# Side-chain swaps in a minibinder against ClpC1

Target sequence: MVKPEKMTDRSRRVLAMAGEEANARGADAVEPQHLLLGLLRDQGLAQCALGNAAGLDYEKYSATLPHPNDQGGPQRELPFSEQSQSALDAAIEELSPLGHNYVGTEHLLLGLARESGGAESLDLASLGTSFSEIRAEVYGILGHDVPQ

Starting binder, 94 residues: QSKLSKYVVFEIKNAEYVENAKYENLEIVKKGDSAIVKVRVTPELDLSKIKNLIFKEFGKKPMSSELVEQIEELVDKINKVHEKLKKIEEELKR

Computed backbone of the complex, before any changes:
């Protein structure tokens, strides 16, 4: 589980936006697709990486998902699904290769992309990308050599 | 041709390695160990291109968490100004 005291304010905001997206769609849990929507809605580093790797923006990706608003209720604090928790745990693991001691949106994206290869709710190949391509973009933006 | 524009001027501290750069709608000027980033924002601005150029110039060396946070703060200001200008453009169409 990601430790809140090490997360950046931007990362906390991304998770909050993912919760909003899940609520708007009447979901019972925050799923990987909601995490992706949060990253795209943030319009920062992670959105740039996704744009470069897959041509994604919030509008394009949200159009592939169930339409919100008809089924959304009051904002509830939703649990993360098992798949979303795996992505968050993977985000923590992505700190070490970068030598980082904080969890930023770049790490949330890396964790999500790493754990999404087999997830029913998020299929990177159908979006025209891969974990390897997303990692290369994140590392390039951060000024790091891409690991082999 | 849009006449709507506004400049975002932002200081990035602890960036002494960054060089002067000039692009359409973006200028980066080194000032000591800081860099002054000046962005001309219009409703038509390609936000992805501007953000990528900013990250490219500051990402020539591995970025610290403090540098990433400052750049993301600059990006937030650009996004907000862009949104405001788009809303003004919409209002002028009424």
């Amino acid at each position: 589980m990601v430790k809140p005291e090490k997360m950046t304010d931007r990362s906390r905001r991304v998770l909050a936006m993912a919760g909003e997206e899940a609520n708007a769609r009447g979901a019972d849990a925050v799923e990987p697709q909601h995490l992706l929507l949060g990253l795209l809605r943030d319009q920062g580093l992670a959105q740039c990486a996704l744009g470069n790797a897959a041509g994604l923006d919030y509008e394009k990706y949200s159009a592939t998902l169930p339409h919100p608003n008809d089924q959304g209720g009051p904002q509830r604090e939703l649990p993360f699904s098992e798949q979303s928790q795996s992505a968050l745990d993977a985000a923590i693991e992505e700190l070490s290769p970068l030598g980082h001691n904080y969890v930023g949106t770049e790490h949330l994206l890396l964790g999500l992309a790493r754990e999404s290869g087999g997830a029913e709710s998020l299929d990177l190949a159908s979006l025209g990308t891969s974990f390897s391509e997303i990692r290369a973009e994140v590392y390039g933006i951060l000024g790091h050599d891409v690991p082999q | 041709q849009s006449k709507l524009s506004k400049y975002v001027v932002f200081e990035i501290k602890n960036a002494e390695y960054v060089e002067n750069a000039k692009y359409e709608n973006l200028e980066i000027v080194k000032k000591g160990d800081s860099a002054i980033v000046k962005v001309r924002v219009t409703p038509e601005l390609d936000l992805s291109k501007i953000k990528n150029l900013i990250f490219k110039e500051f990402g020539k060396k591995p970025m610290s968490s403090e540098l990433v946070e400052q750049i993301e703060e600059l990006v937030d200001k650009i996004n907000k100004v862009h949104e405001k200008l788009k809303k003004i453009e919409e209002e002028l169409k009424r």

The target comes from ClpC1, the ATP-binding subunit of the Clp protease of Posidoniimonas polymericola. The site includes its helical residues Arg10, Leu45, Cys48, Asn52, Ile141 and Leu142, and its loop residues Gln43, Tyr102, Gly143 and His144. The binder meets them with two helices and the connecting loop.

Every structure and binding effect here is predicted, not measured. Each step modifies the template, the best design so far.

## P62Y and E73Q

Binder loop residue Pro62 rests against target Gly143 and His144, while Glu73 in helix 2 grazes target Arg10. Judged against the template, the pair confers greatly diminished predicted binding. Tyr62 keeps its neighbors and hydrogen-bonds to target Leu98, His100 and Gly143, while Gln73 has no lasting contact. Extra hydrogen bonds evidently guarantee nothing, and either swap could be responsible.

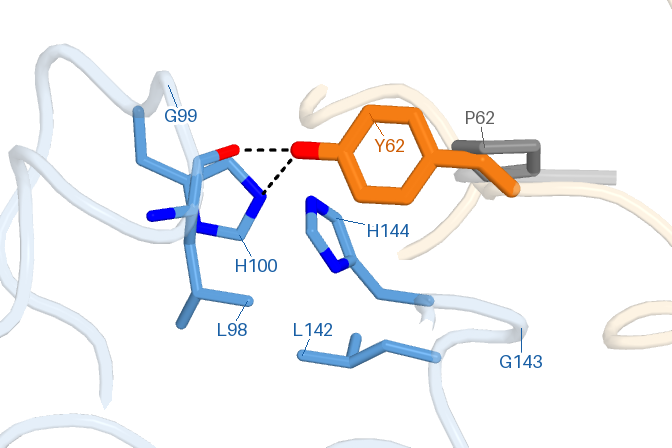
P62Y near target Leu98, His100, Gly143 and His144, with the old side chain gray, the new one orange and the target blue. Throughout, dashed lines are the polar contacts of just the one model drawn; only those that persist from model to model count as bonds in the text.

## K61S

Lys61, in the binder loop, only brushes target Leu142 and Gly143. Put simply, K61S is predicted to make the binder stick far less tightly. No reliable pose emerges, which such faint contacts do not explain.

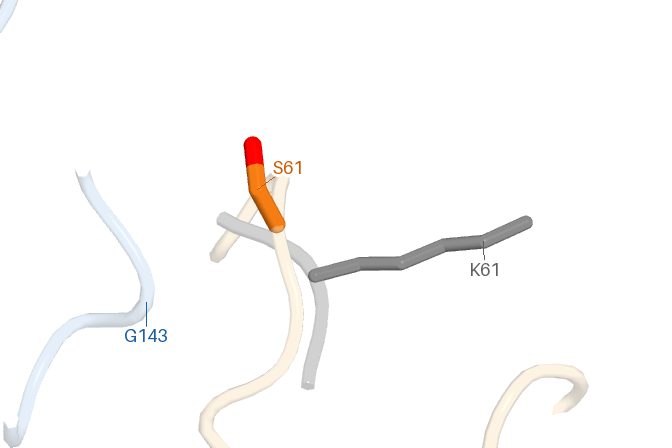
K61S overlaid on the template's pose, beside target Gly143.

## K61Y and P62S

Binder Lys61 and Pro62 together border target Leu142 through His144. Predicted verdict: a large loss. The binder cannot be placed with confidence. Losing proline may loosen the loop, though replacing Lys61 is already costly alone.

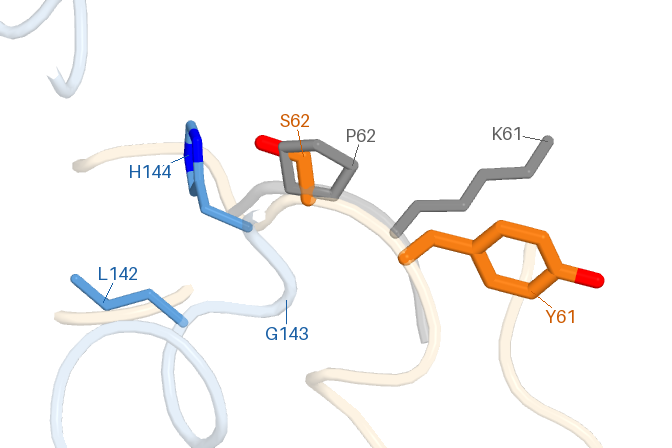
K61Y and P62S beside target Leu142, Gly143 and His144.

## E72R

Glu72, in binder helix 2, forms a salt bridge with target Arg10 and hydrogen-bonds to the target Leu45 backbone, despite nearby acidic Asp42 and Glu106. With E72R in place, the binder is predicted to underperform the template badly. Its pose becomes uncertain, plausibly because arginine faces a like charge and cannot accept that hydrogen bond.

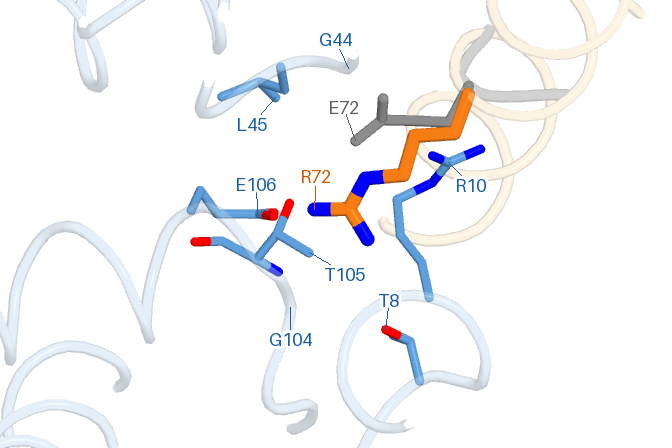
E72R overlaid on the template's pose, near target Arg10, Leu45 and Glu106.

## V68F and N79S

In binder helix 2, Val68 skims target Leu45, Tyr102, Glu106 and Leu142, and Asn79 hydrogen-bonds to the target Gln43 backbone. Predicted binding goes down sharply, with no dependable pose. Phenylalanine may crowd the interface, or serine may be too short to reach Gln43.

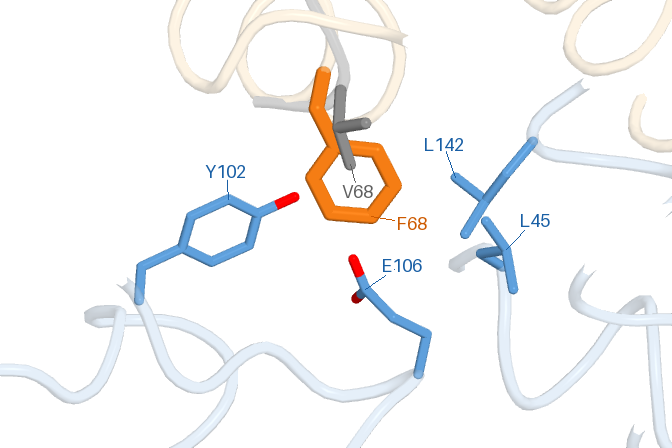
V68F among target Leu45, Tyr102, Glu106 and Leu142.

## S65H

Ser65, in binder helix 2, lies against target Tyr102. Relative to the template, S65H confers improved predicted binding. His65 keeps the same partner, and its ring probably covers more of the tyrosine. This becomes the template.

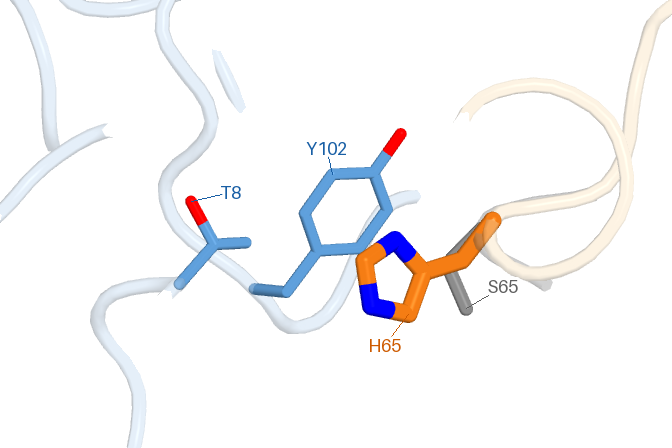
S65H near target Thr8 and Tyr102.

## H65M and E72A

Binder His65 touches target Tyr102, and Glu72 engages target Arg10 and Leu45. Together, these swaps are expected to make the binder stick much less tightly. Met65 still meets Tyr102, but Ala72 only leans on Arg10. The missing salt bridge and hydrogen bond are the likelier cause.

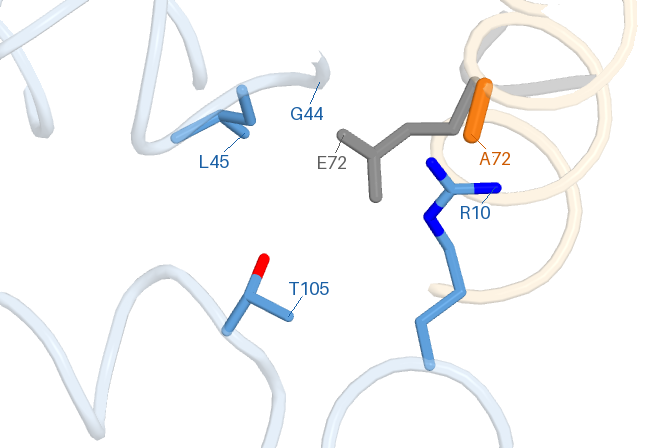
E72A near target Arg10, Gly44 and Leu45.

## F55W and E89D

Phe55, in binder helix 1, sits on target Leu45, Cys48 and Ile141, while Glu89 in helix 2 has no steady partner. Predicted verdict: a gain. Trp55 keeps Leu45 and Ile141, Asp89 stays uninvolved, and binder Glu72 now touches target Gly44. The broader ring may suit this hydrophobic patch, though it is not tested alone. Both swaps join the template.

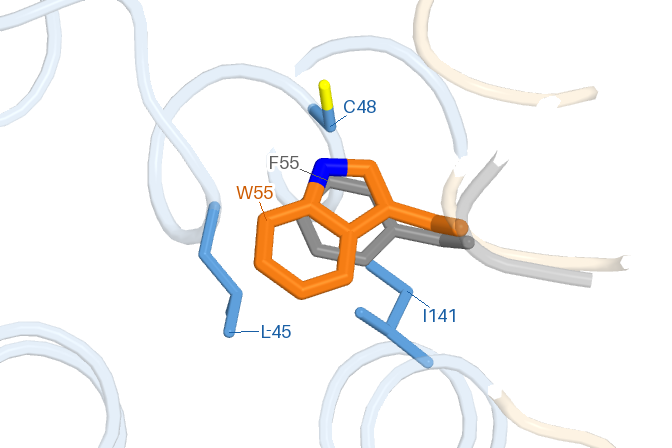
F55W beside target Leu45, Cys48 and Ile141.

## K51E and E72Q

Lys51, in binder helix 1, hydrogen-bonds to the target Gln43 backbone and lies along target Cys48; Glu72 contacts target Arg10, Gly44 and Leu45. So modified, the binder falls far short of the template in prediction. Glu51 disengages and binder Asn79 loses its packing against Gln43, while Gln72 retains the Leu45 hydrogen bond. Glutamate's inability to donate to a backbone carbonyl may matter, as may neutralizing position 72.

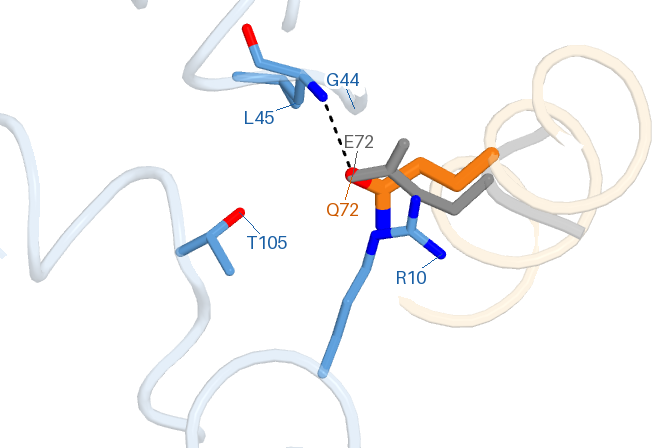
E72Q near target Arg10, Gly44 and Leu45.

## V68L and D76Y

Binder Val68 lightly touches target Leu45, Glu106 and Leu142; Asp76, further along helix 2, forms a salt bridge with target Arg10. Computed binding goes down. Leu68 settles against Leu142, but Tyr76 merely grazes Arg10, so the lost charge pair probably outweighs any added packing.

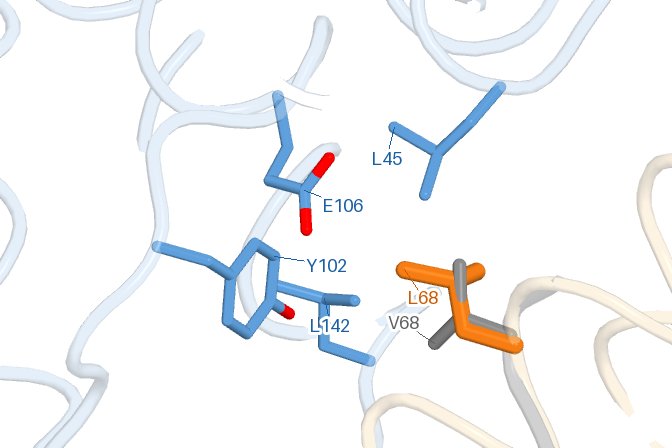
V68L among target Leu45, Tyr102, Glu106 and Leu142.

## E72P and N79R

Binder Glu72 and Asn79 hydrogen-bond to the backbone of target Leu45 and Gln43, respectively. Against the template, the pair confers much weaker predicted binding. No trustworthy pose remains. Proline could disrupt helix 2, and arginine may fit poorly beside Gln43.

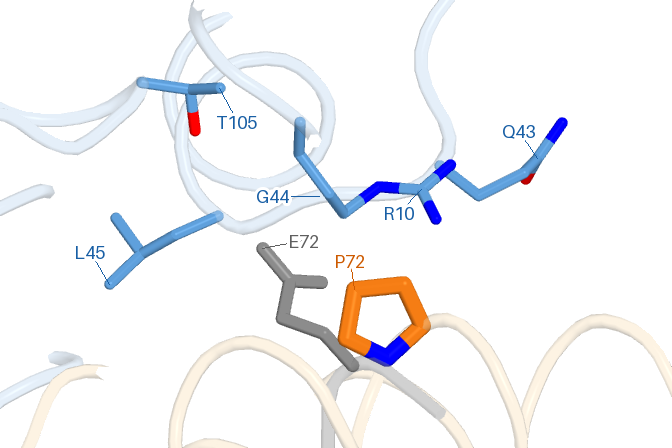
E72P near target Arg10, Gln43 and Leu45.

## G59T

Gly59, in the binder loop, skims target Gly140, Ile141 and Gly143. G59T is predicted to loosen the binder's hold greatly. Thr59 touches Ile141 and hydrogen-bonds to its backbone, but binder Lys51 loses target Cys48 and trades the Gln43 backbone for its side chain. Binder Glu72 also loses packing against target Leu45. A branched side chain here may disturb how both helices sit.

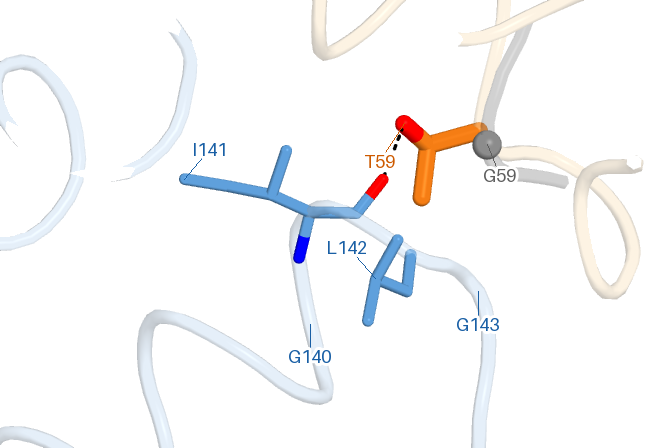
G59T beside target Gly140 through Gly143.

## S48L and P62R

Ser48, in binder helix 1, makes no lasting contact, and Pro62 rests on target Gly143 and His144. Predicted verdict: a gain. Leu48 reaches target Cys48 and Gly51, while Arg62 retains only His144. New hydrophobic contact is a plausible reason, though the swaps are not separated. Both enter the template.

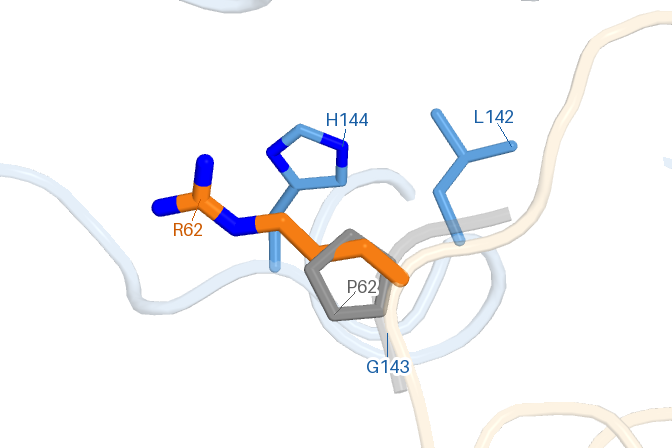
P62R beside target Leu142, Gly143 and His144.

## L48A and V68Y

Binder Leu48 covers target Cys48 and Gly51, and Val68 brushes target Leu45 and Leu142. With these swaps, the modelled binder trails the template by a wide margin. It adopts a different pose, with Ala48 grazing target Arg13 and Tyr68 against target Leu45, Ile141 and Leu142. Removing bulk from one helix and adding it to the other may tip the binder.

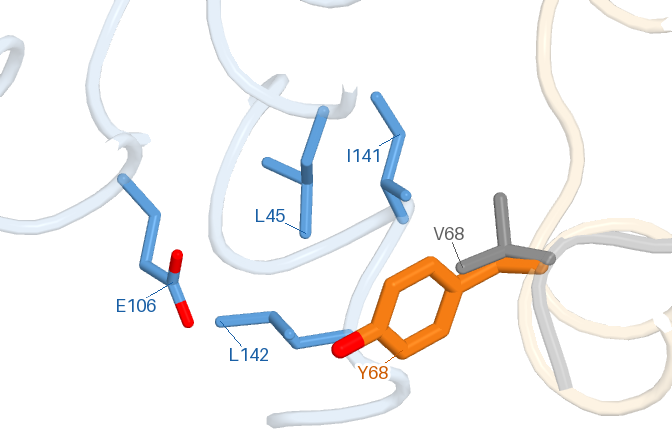
V68Y near target Leu45, Ile141 and Leu142, with the old binder overlaid on the new pose.

## L48R and E73W

Binder Leu48 lies on target Cys48 and Gly51, while Glu73 just reaches target Arg10. Predicted binding drops. Arg48 hydrogen-bonds to the Gly51 backbone but leaves Cys48, and Trp73 remains peripheral. Binder Trp55 gains Cys48 and Glu72 forms a salt bridge with Arg10, apparently without compensating. Position 48 may prefer a nonpolar side chain.

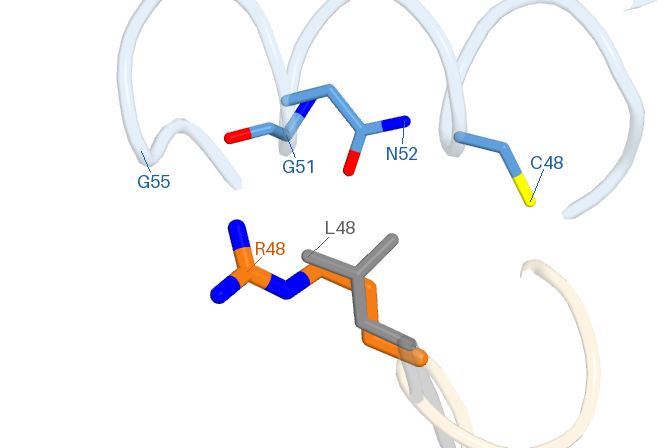
L48R near target Cys48, Gly51 and Asn52.

## N52H

Asn52 in binder helix 1 hydrogen-bonds to the target's own Asn52. Compared with the template, N52H confers diminished predicted binding. His52 keeps the bond, and binder Lys51 and Trp55 add contacts with target Gln47 and Cys48, respectively. The contacts leave this loss unexplained.

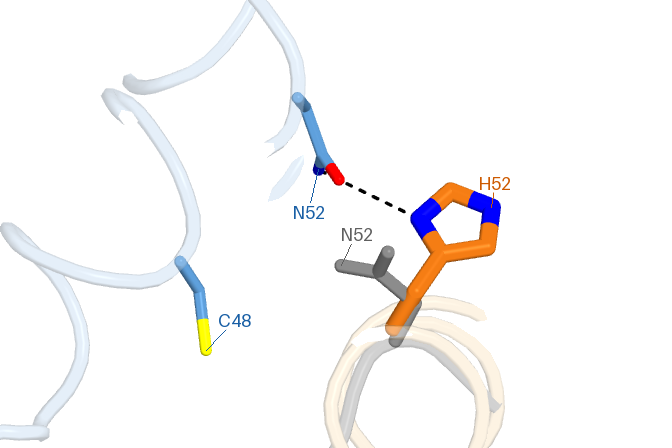
N52H beside target Cys48 and Asn52.

## V68A and N79H

Binder Val68 sits at the edge of target Leu45 and Leu142, and Asn79 hydrogen-bonds to the target Gln43 backbone. The pair is predicted to make the binder stick far less tightly. The pose shifts: Ala68 meets target Tyr102, and His79 bonds to the Gln43 side chain instead. Despite new contacts elsewhere, binder Leu48 loses target Gly51, Arg62 loses target His144, and Met63 loses its backbone hydrogen bond to target Leu142. Either swap might unseat the binder.

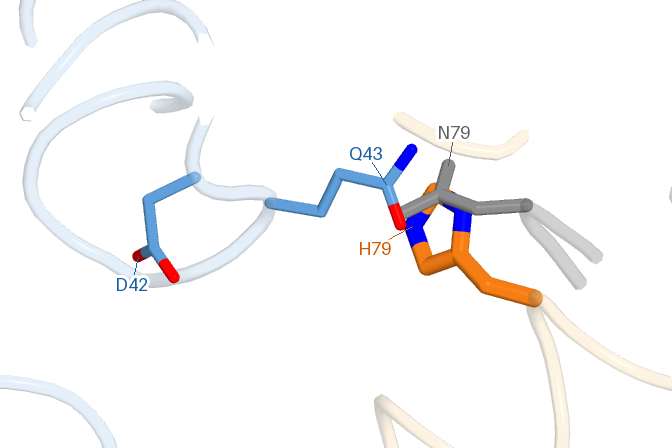
N79H beside target Asp42 and Gln43.

## K61Q

Binder Lys61 makes only glancing contact with target Leu142 and Gly143. Predicted verdict: a loss. Gln61 touches them just as lightly, so contacts offer no explanation. Every replacement tried here removes a positive charge, which may matter.

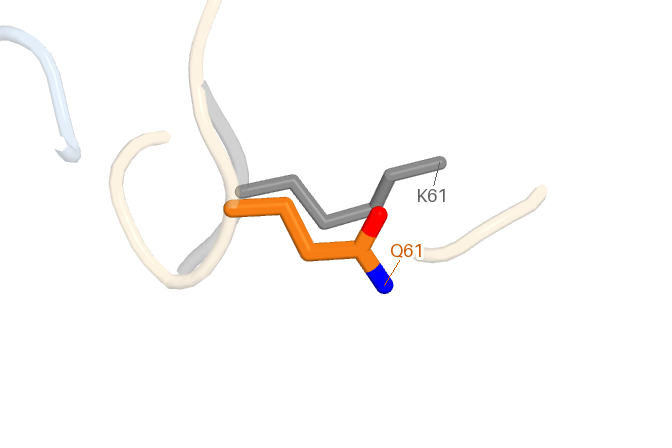
K61Q, with no target residue close enough to draw.

## What this target wants

The best design carries S48L, F55W, P62R, S65H and E89D. It is predicted to bind far better than the start, with a confidently modelled interface.

Final binder: QSKLSKYVVFEIKNAEYVENAKYENLEIVKKGDSAIVKVRVTPELDLLKIKNLIWKEFGKKRMSHELVEQIEELVDKINKVHEKLKKIDEELKR

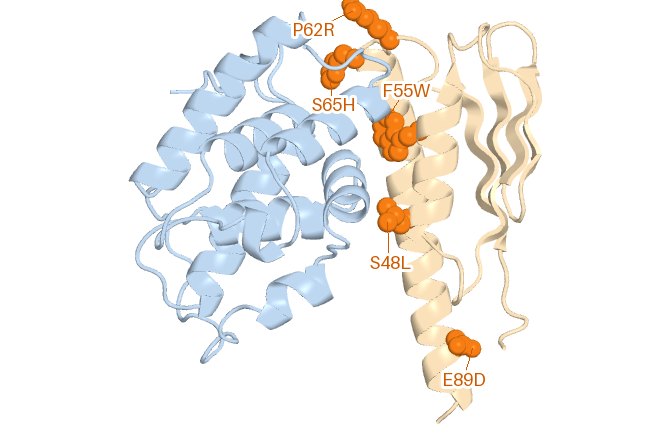
The final complex, with the target pale blue, the binder pale orange and the changed side chains as orange spheres.

On binder helix 1, the predictions favor hydrophobic Leu48 and Trp55 over the target patch of Leu45, Cys48, Gly51 and Ile141, although each arrives with a second swap. Lys51 and Asn52 supply hydrogen bonds to target Gln43 and Asn52.

In the binder loop, they favor keeping Gly59 and Lys61, along with Met63's backbone bond to target Leu142. Arginine is accommodated at position 62.

On binder helix 2, they favor a histidine ring at 65 against target Tyr102, compact Val68, acidic Glu72 and Asp76 facing target Arg10, and Asn79 at the target Gln43 backbone. Support for positions 68, 76 and 79 comes only from paired swaps.

The predictions argue against reversing the charge at binder position 72, putting threonine at 59, or adding contacts at the expense of the established pose.